Biochemist: What is the target, and where is the site?

Structural biologist: It is a SpoVG family protein from Eubacteriales, possibly just one domain. The site spans a helix and neighbouring strands and loops. All structures and binding outcomes here are computed, not measured.

Biochemist: The target sequence is: MLLLVKNKNGELETRDMLDIDFNMKVEHIGKNQFVLRINKSLVYPDTFPTREAAQDQMLAIVDMRNQLEQEALGW

The starting binder, a nanobody, is: QVQLVESGGGLVQAGGSLRLSCAASGLRFSSYTMGWFRQAPGKEREFVAAISSSGSTDYADSVKGRFTISRDNSKNTQYLQMNSLKPEDTAVYYCAASVVFQAVGSEGYGYWGQGTQVTVSS

A model of the two together, with the target as the first chain:
Amino acid sequence: MLLLVKNKNGELETRDMLDIDFNMKVEHIGKNQFVLRINKSLVYPDTFPTREAAQDQMLAIVDMRNQLEQEALGW
Amino acid sequence: QVQLVESGGGLVQAGGSLRLSCAASGLRFSSYTMGWFRQAPGKEREFVAAISSSGSTDYADSVKGRFTISRDNSKNTQYLQMNSLKPEDTAVYYCAASVVFQAVGSEGYGYWGQGTQVTVSS
Repeated sequence: MLLLVKNKNGELETRDMLDIDFNMKVEHIGKNQFVLRINKSLVYPDTFPTREAAQDQMLAIVDMRNQLEQEALGW
Repeated sequence: QVQLVESGGGLVQAGGSLRLSCAASGLRFSSYTMGWFRQAPGKEREFVAAISSSGSTDYADSVKGRFTISRDNSKNTQYLQMNSLKPEDTAVYYCAASVVFQAVGSEGYGYWGQGTQVTVSS
């Protein structure tokens, strides 16, 4: 499964979701603007109006990745 | 466990309308981009429509102006209103979910339904 992410230059890239080294954080970047950081190099392509919205997206990504890992391991 | 369950498929005459539904469970529905794909016999699965968590929509050129995607987060359900149906719209229609809006085709979607058959007769 491919995930669309944004790199340090603001450019969109695809990554295999199981190959990403996830170290996610929600970053406050302005009034009603939050970024979901994927790791040092990558961010989620869209910004969020609230911290809660960004956190909900982070949890959705975790849930989908966990399911993909279970399927890959045959659990 | 995530389940996506399509309904509303069937047989309809050309020029007719159908409304597909996809009921989702076991996921944070409001945080997902929801999409519709279709596959006709002997063809590759193709993108039809998507709706982001914020309500932004995208459509394949072949369905623009005829199909409308929508969602109701309170019901964990997305919809595809299909108007002015043509025989070439005949396919199995799949509900799918992604964690990003800008689709990379079917490989950008992690959750899939079983599909519902739509048959448009001339």

Structural biologist: Numbering runs sequentially along each chain, without an antibody scheme. Every mutation is in the binder, and the residues it contacts are the target's. Each mutant is compared with the parent sequence, the best design so far.

Biochemist: Tyr109 in CDR3 only grazes the target's Met1. Does Y109E hurt predicted binding?

Structural biologist: Yes, badly, and no reliable pose emerges. So slight a contact doesn't explain that; perhaps the ring supports the loop's shape.

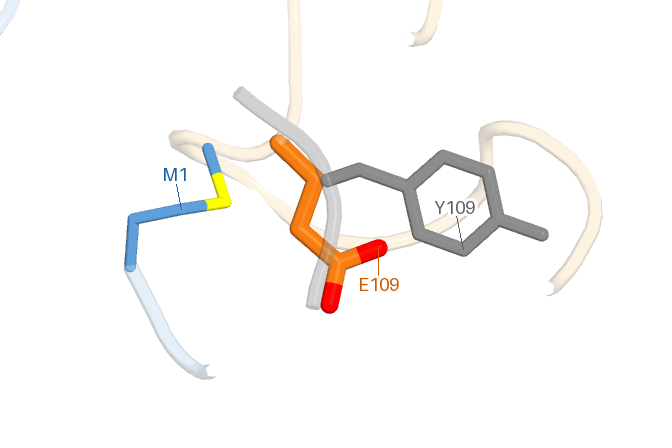
Y109E near the target's Met1, with the old side chain gray, the new one orange and target residues blue. The close-ups each come from a single predicted structure, whose polar contacts are dashed; the discussion ignores those that don't recur across predictions.

Biochemist: Next door, Gly110 brushes Met1 and Met64. Is the target predicted to be bound less tightly after G110S?

Structural biologist: Yes, far less tightly, with no trustworthy pose. The loop may need glycine's small size or backbone freedom.

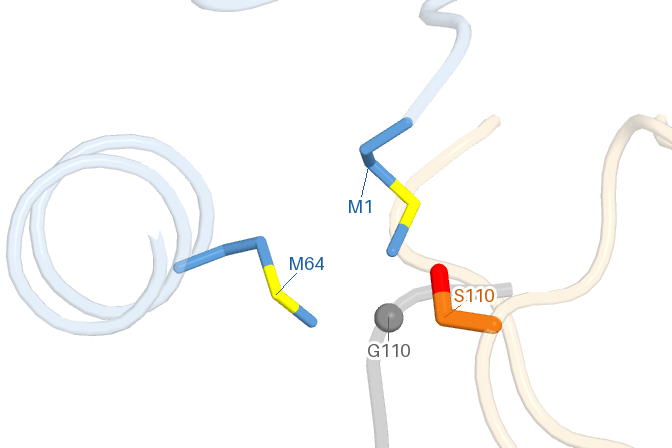
G110S near the target's Met1 and Met64.

Biochemist: Gly108 in CDR3 lightly touches Met1 and Leu2. How does G108F affect affinity?

Structural biologist: Predicted affinity increases, so this becomes the parent sequence. Phe108 packs against the target's Leu2 and Thr14, probably covering exposed nonpolar strand surface. The loop's other contacts shift too: the binder's Phe101 gains a backbone hydrogen bond to Tyr44, while its Val100, Gln102 and Val104 lose their packing on Tyr44, Leu4 and Leu2, respectively.

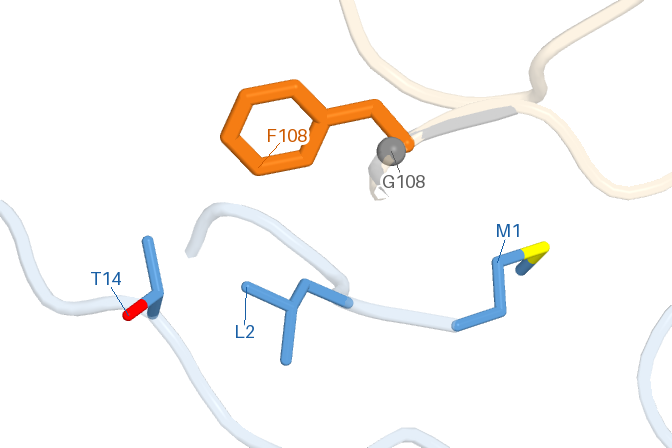
G108F with the target's Met1, Leu2 and Thr14.

Biochemist: Val100 now rests on the target's Leu3 and Leu4. What would you expect V100F to do to binding?

Structural biologist: Probably weaken it greatly. Phe100 keeps both contacts and adds Leu2, and the binder's Phe101 reaches Pro45. Those gains don't explain the drop, though the ring may be too bulky to sit comfortably.

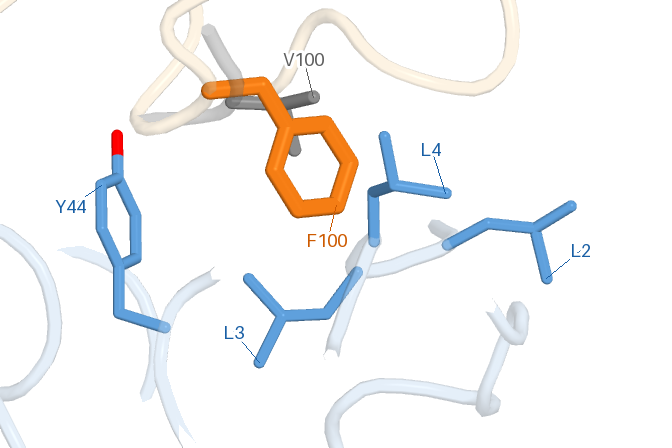
V100F with the target's Leu2, Leu3, Leu4 and Tyr44.

Biochemist: Glu107 in CDR3 packs on Leu2, and their backbones share a hydrogen bond. If built, would E107L beat the parent sequence?

Structural biologist: Probably not; they are predicted to be even, so Glu107 stays. Leucine keeps both interactions, suggesting that the backbone matters more here than the charge.

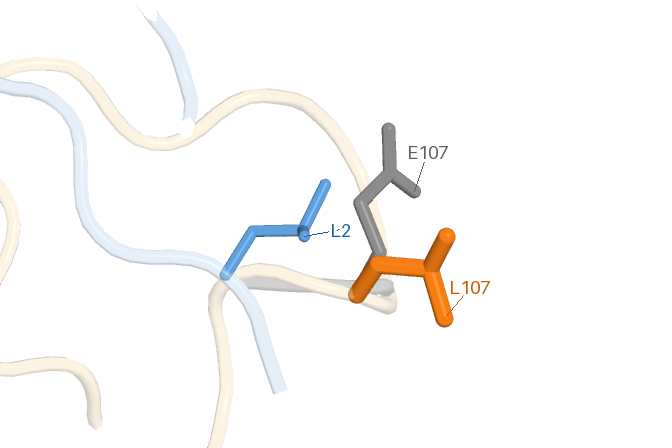
E107L beside the target's Leu2.

Biochemist: Val99 in CDR3 sits against the helix at Ala60, Ile61 and Met64, with backbone hydrogen bonds to Tyr44 and Gln57. Should I order V99I: does it bind better or worse?

Structural biologist: Worse; predicted binding drops. Isoleucine also reaches the target's Met1, Leu3 and Met17, but the bond to Gln57 disappears. The extra carbon may push the backbone out of position.

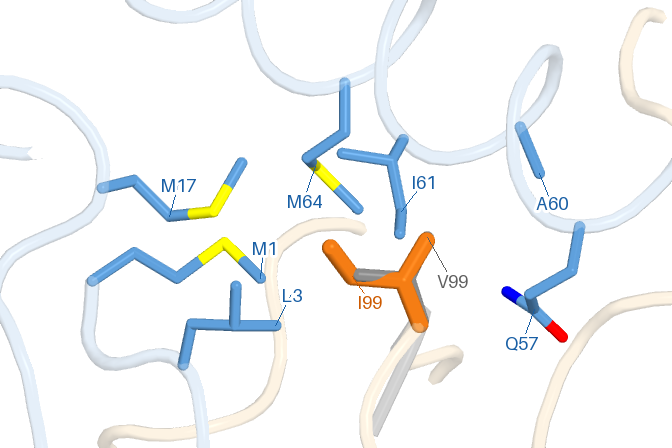
V99I among the target's Met1, Leu3, Met17, Gln57, Ala60, Ile61 and Met64.

Biochemist: Phe101 lies against the target's Asp46, besides its backbone bond to Tyr44. Does F101K hurt binding?

Structural biologist: No, it is predicted to help, and it joins G108F in the parent sequence. Lysine makes the same contacts. A polar side chain is presumably a better neighbour for a carboxylate than a greasy ring is.

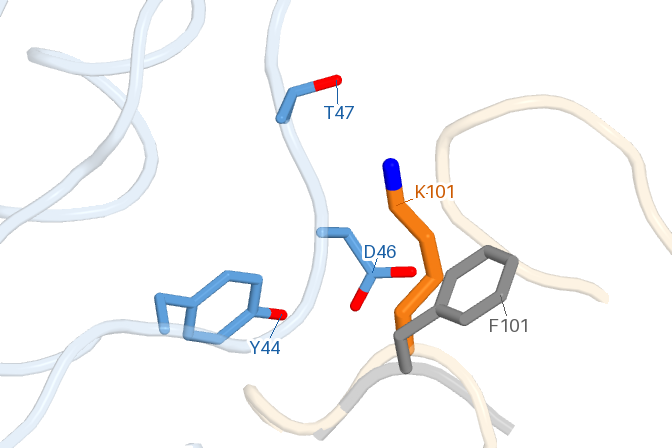
F101K with the target's Tyr44, Asp46 and Thr47.

Biochemist: On this parent sequence, Tyr109 still just skims Met1. Would the target be held less tightly after Y109E here?

Structural biologist: Yes, much less tightly in the prediction, again without a dependable pose. Whatever the tyrosine provides, the two accepted mutations apparently don't replace it.

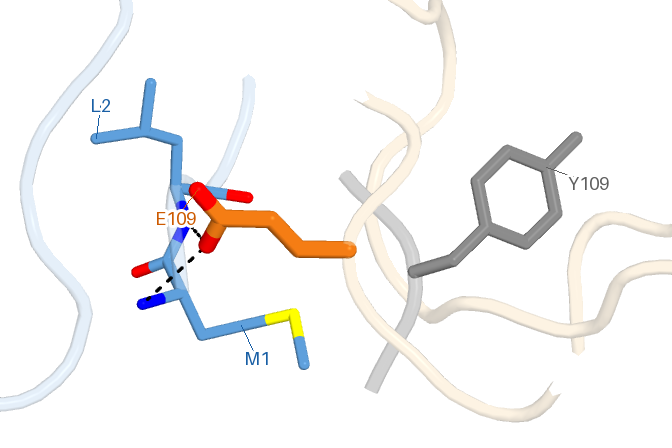
Y109E near the target's Met1 and Leu2.

Biochemist: Ser54 in CDR2 has no consistent target contact. How do you rate the effect of S54R on affinity?

Structural biologist: Computed affinity decreases. Arg54 forms a salt bridge with the target's Asp46 and a hydrogen bond to the Thr47 backbone, and the binder's Lys101 also pairs with Asp46. These look favorable and don't account for the loss, although two cations may compete for one carboxylate.

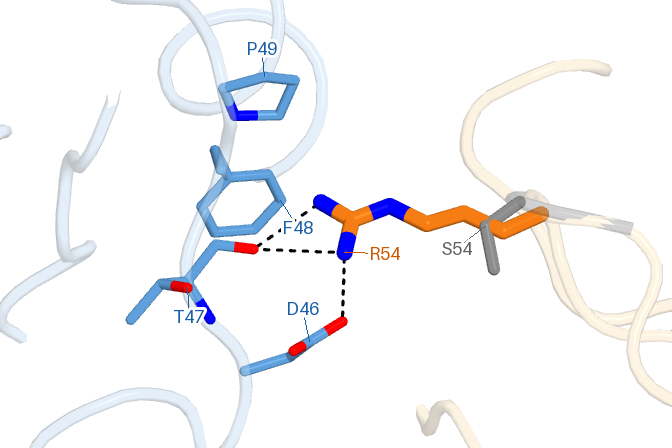
S54R with the target's Asp46, Thr47, Phe48 and Pro49.

Biochemist: Back to Val99, nestled against Ala60, Ile61 and Met64 and bonded to Tyr44 and Gln57. What do you expect from V99Y?

Structural biologist: Probably much weaker binding; the prediction finds no convincing pose. Together with isoleucine, this suggests room for little more than valine.

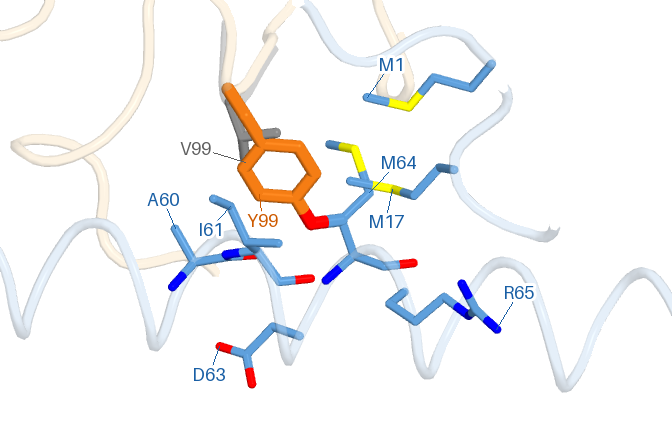
V99Y among the target's Met1, Met17, Ala60, Ile61, Asp63, Met64 and Arg65.

Biochemist: Lys101 packs on Asp46 and bonds to Tyr44 through its backbone. Would a K101H mutant outdo the parent sequence?

Structural biologist: Probably not; predicted binding is level, and lysine stays. Histidine preserves both contacts. Since it is often neutral, polarity may matter more than a full positive charge.

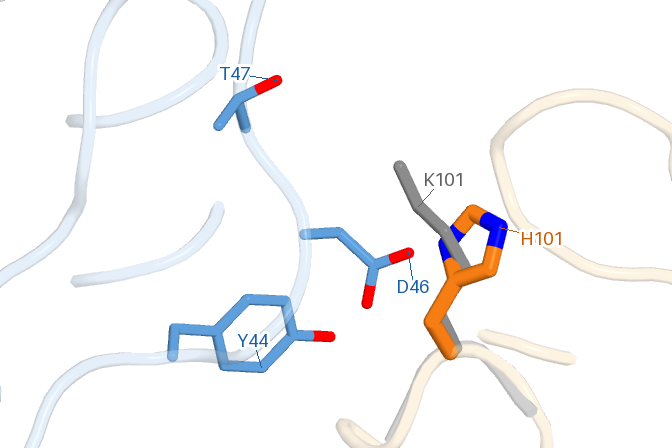
K101H with the target's Tyr44, Asp46 and Thr47.

Biochemist: Gly110 still makes only glancing contact with Met1 and Met64. If I order G110E, should I expect better or worse binding?

Structural biologist: Much worse, by the prediction. Glu110 packs on the target's Met1, Met64, Gln67 and Leu68, but approaches the like-charged Glu71. The binder's Val99 loses its bond to Gln57, though Arg28, Ser31 and Lys101 gain contacts. Repulsion may contribute, but neutral serine also fares badly, so losing glycine is the likelier shared cause.

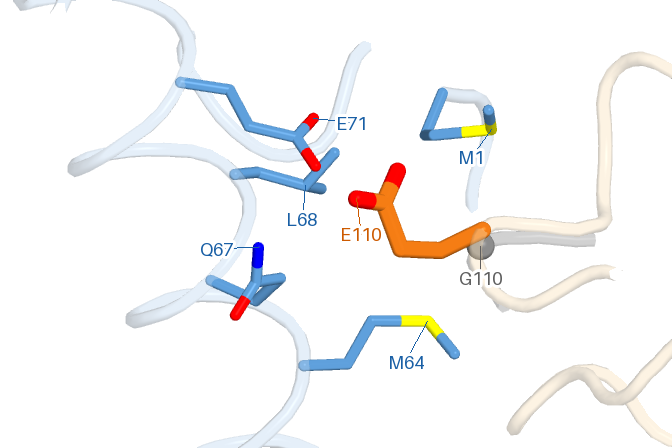
G110E with the target's Met1, Met64, Gln67, Leu68 and Glu71.

Biochemist: Ser98 in CDR3 hardly touches the target's Met64. Does S98A hurt?

Structural biologist: Yes, predicted binding suffers. Alanine keeps that faint contact, so the interface offers no explanation. The hydroxyl may help organize the loop.

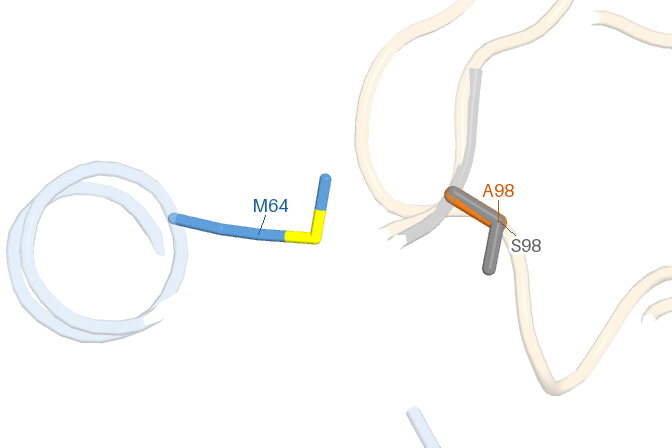
S98A near the target's Met64.

Biochemist: Tyr111 in CDR3 leans on the helix at Met64 and Gln67. Will the target be bound less tightly after Y111W?

Structural biologist: Yes, less tightly in the model. Tryptophan retains both contacts and adds the target's Asp63. The cause is unclear, but the larger ring may fit this surface less well.

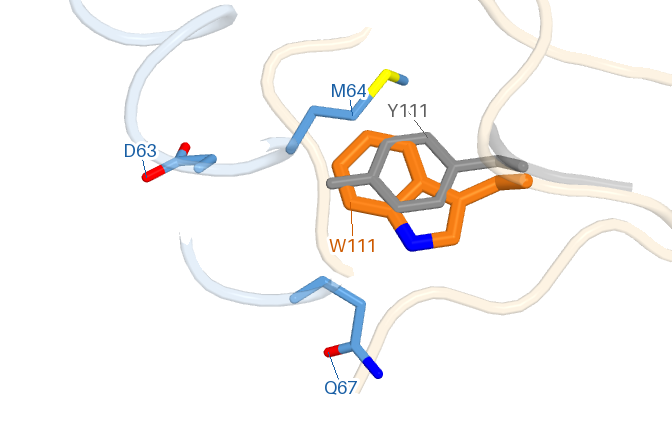
Y111W with the target's Asp63, Met64 and Gln67.

Biochemist: And how does Y111H, replacing that same ring on Met64 and Gln67, affect affinity?

Structural biologist: Predicted affinity falls. His111 packs on Met64 and hydrogen-bonds to Gln67, but the binder's Tyr32 loses its bond to the Ala60 backbone and its packing on Met64. With larger and smaller rings both worse, tyrosine seems to offer the closest fit.

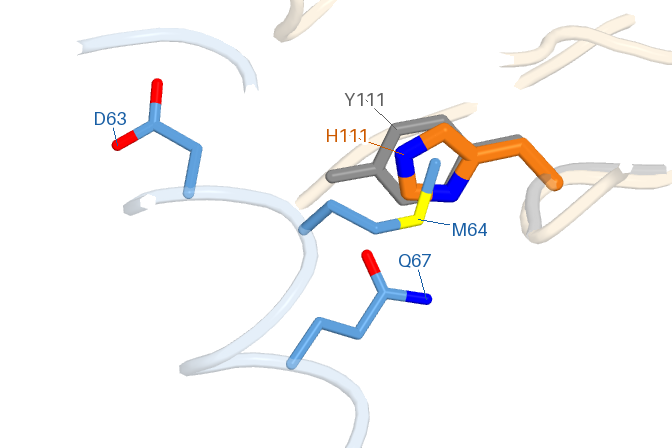
Y111H with the target's Asp63, Met64 and Gln67.

Biochemist: Ser53 in CDR2 makes no lasting contact with the target. What would S53Y do to binding, if anything?

Structural biologist: Probably strengthen it, so it enters the parent sequence. In the model, Tyr53 packs against the target's Tyr44, Asp46, Phe48 and Gln57 and hydrogen-bonds to the first two. The binder's Lys101 also gains a salt bridge with Asp46. A ring with a polar tip plausibly suits this mixed aromatic and polar patch, which serine is too short to engage.

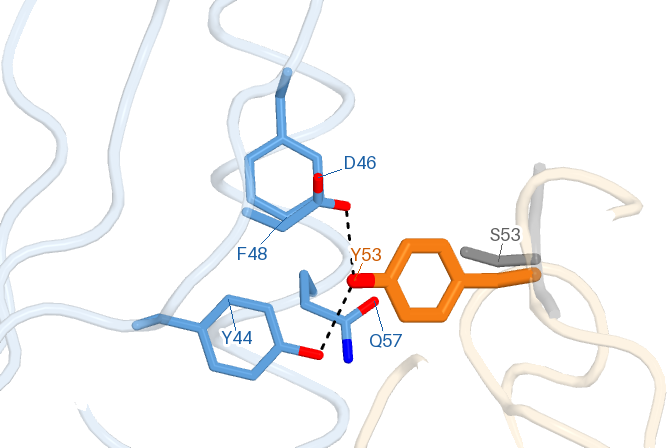
S53Y with the target's Tyr44, Asp46, Phe48 and Gln57.

Biochemist: Arg28 in CDR1 rests on the target's Leu59. If made, would R28P beat the parent sequence?

Structural biologist: Probably not; it is predicted to fall far short, with no credible pose. Proline cannot match arginine's reach and restricts the backbone, which may distort CDR1.

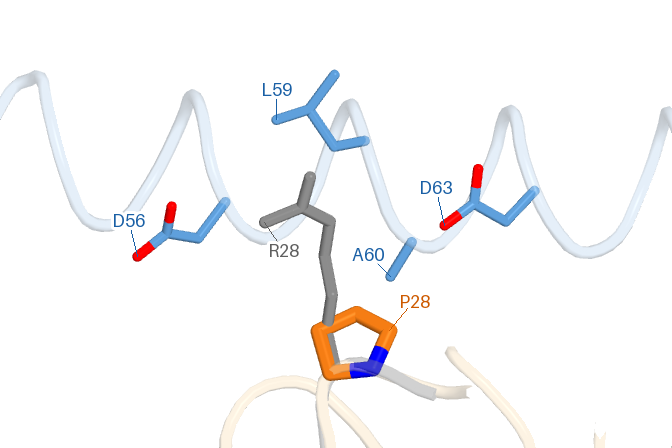
R28P laid onto the parent sequence's pose, near the target's Asp56, Leu59, Ala60 and Asp63.

Biochemist: Which design comes out best overall?

Structural biologist: S53Y+F101K+G108F, which has a confidently modelled interface and far better predicted binding than the start. Its sequence is: QVQLVESGGGLVQAGGSLRLSCAASGLRFSSYTMGWFRQAPGKEREFVAAISYSGSTDYADSVKGRFTISRDNSKNTQYLQMNSLKPEDTAVYYCAASVVKQAVGSEFYGYWGQGTQVTVSS

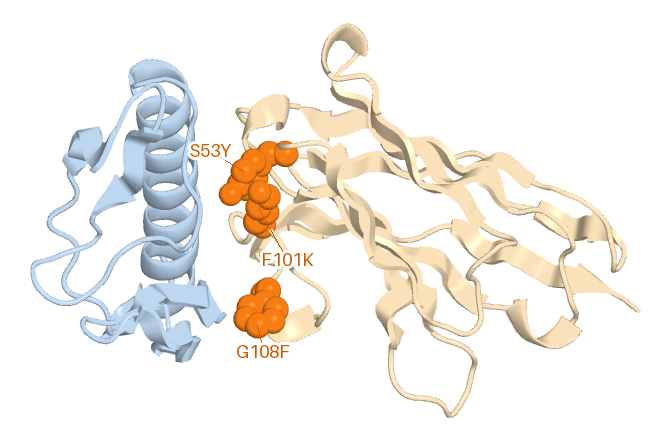
The final complex, with the target pale blue, the binder pale orange and the side chains that differ from the start as orange spheres.

Biochemist: So what does this target want from a binder?

Structural biologist: Against its helix, the predictions favor a compact valine at binder position 99 and tyrosine at 111, alongside CDR1's Arg28, Ser31 and Tyr32. On its strands, they favor a small hydrophobic residue at 100, phenylalanine at 108 and a backbone hydrogen bond from 107, where glutamate or leucine serves. Around the target's Tyr44 and Asp46, they favor tyrosine at 53 and a polar residue, lysine or histidine, at 101.

They also favor keeping the binder's Ser98, Tyr109 and Gly110, despite their slight contacts. They disfavor extra bulk at 99 or 100, tryptophan or histidine at 111, arginine at 54 and proline at 28. Added contacts alone are a poor guide: the large rings that help here replace tiny residues with little or no contact, while enlarging side chains that already pack well lowers predicted binding.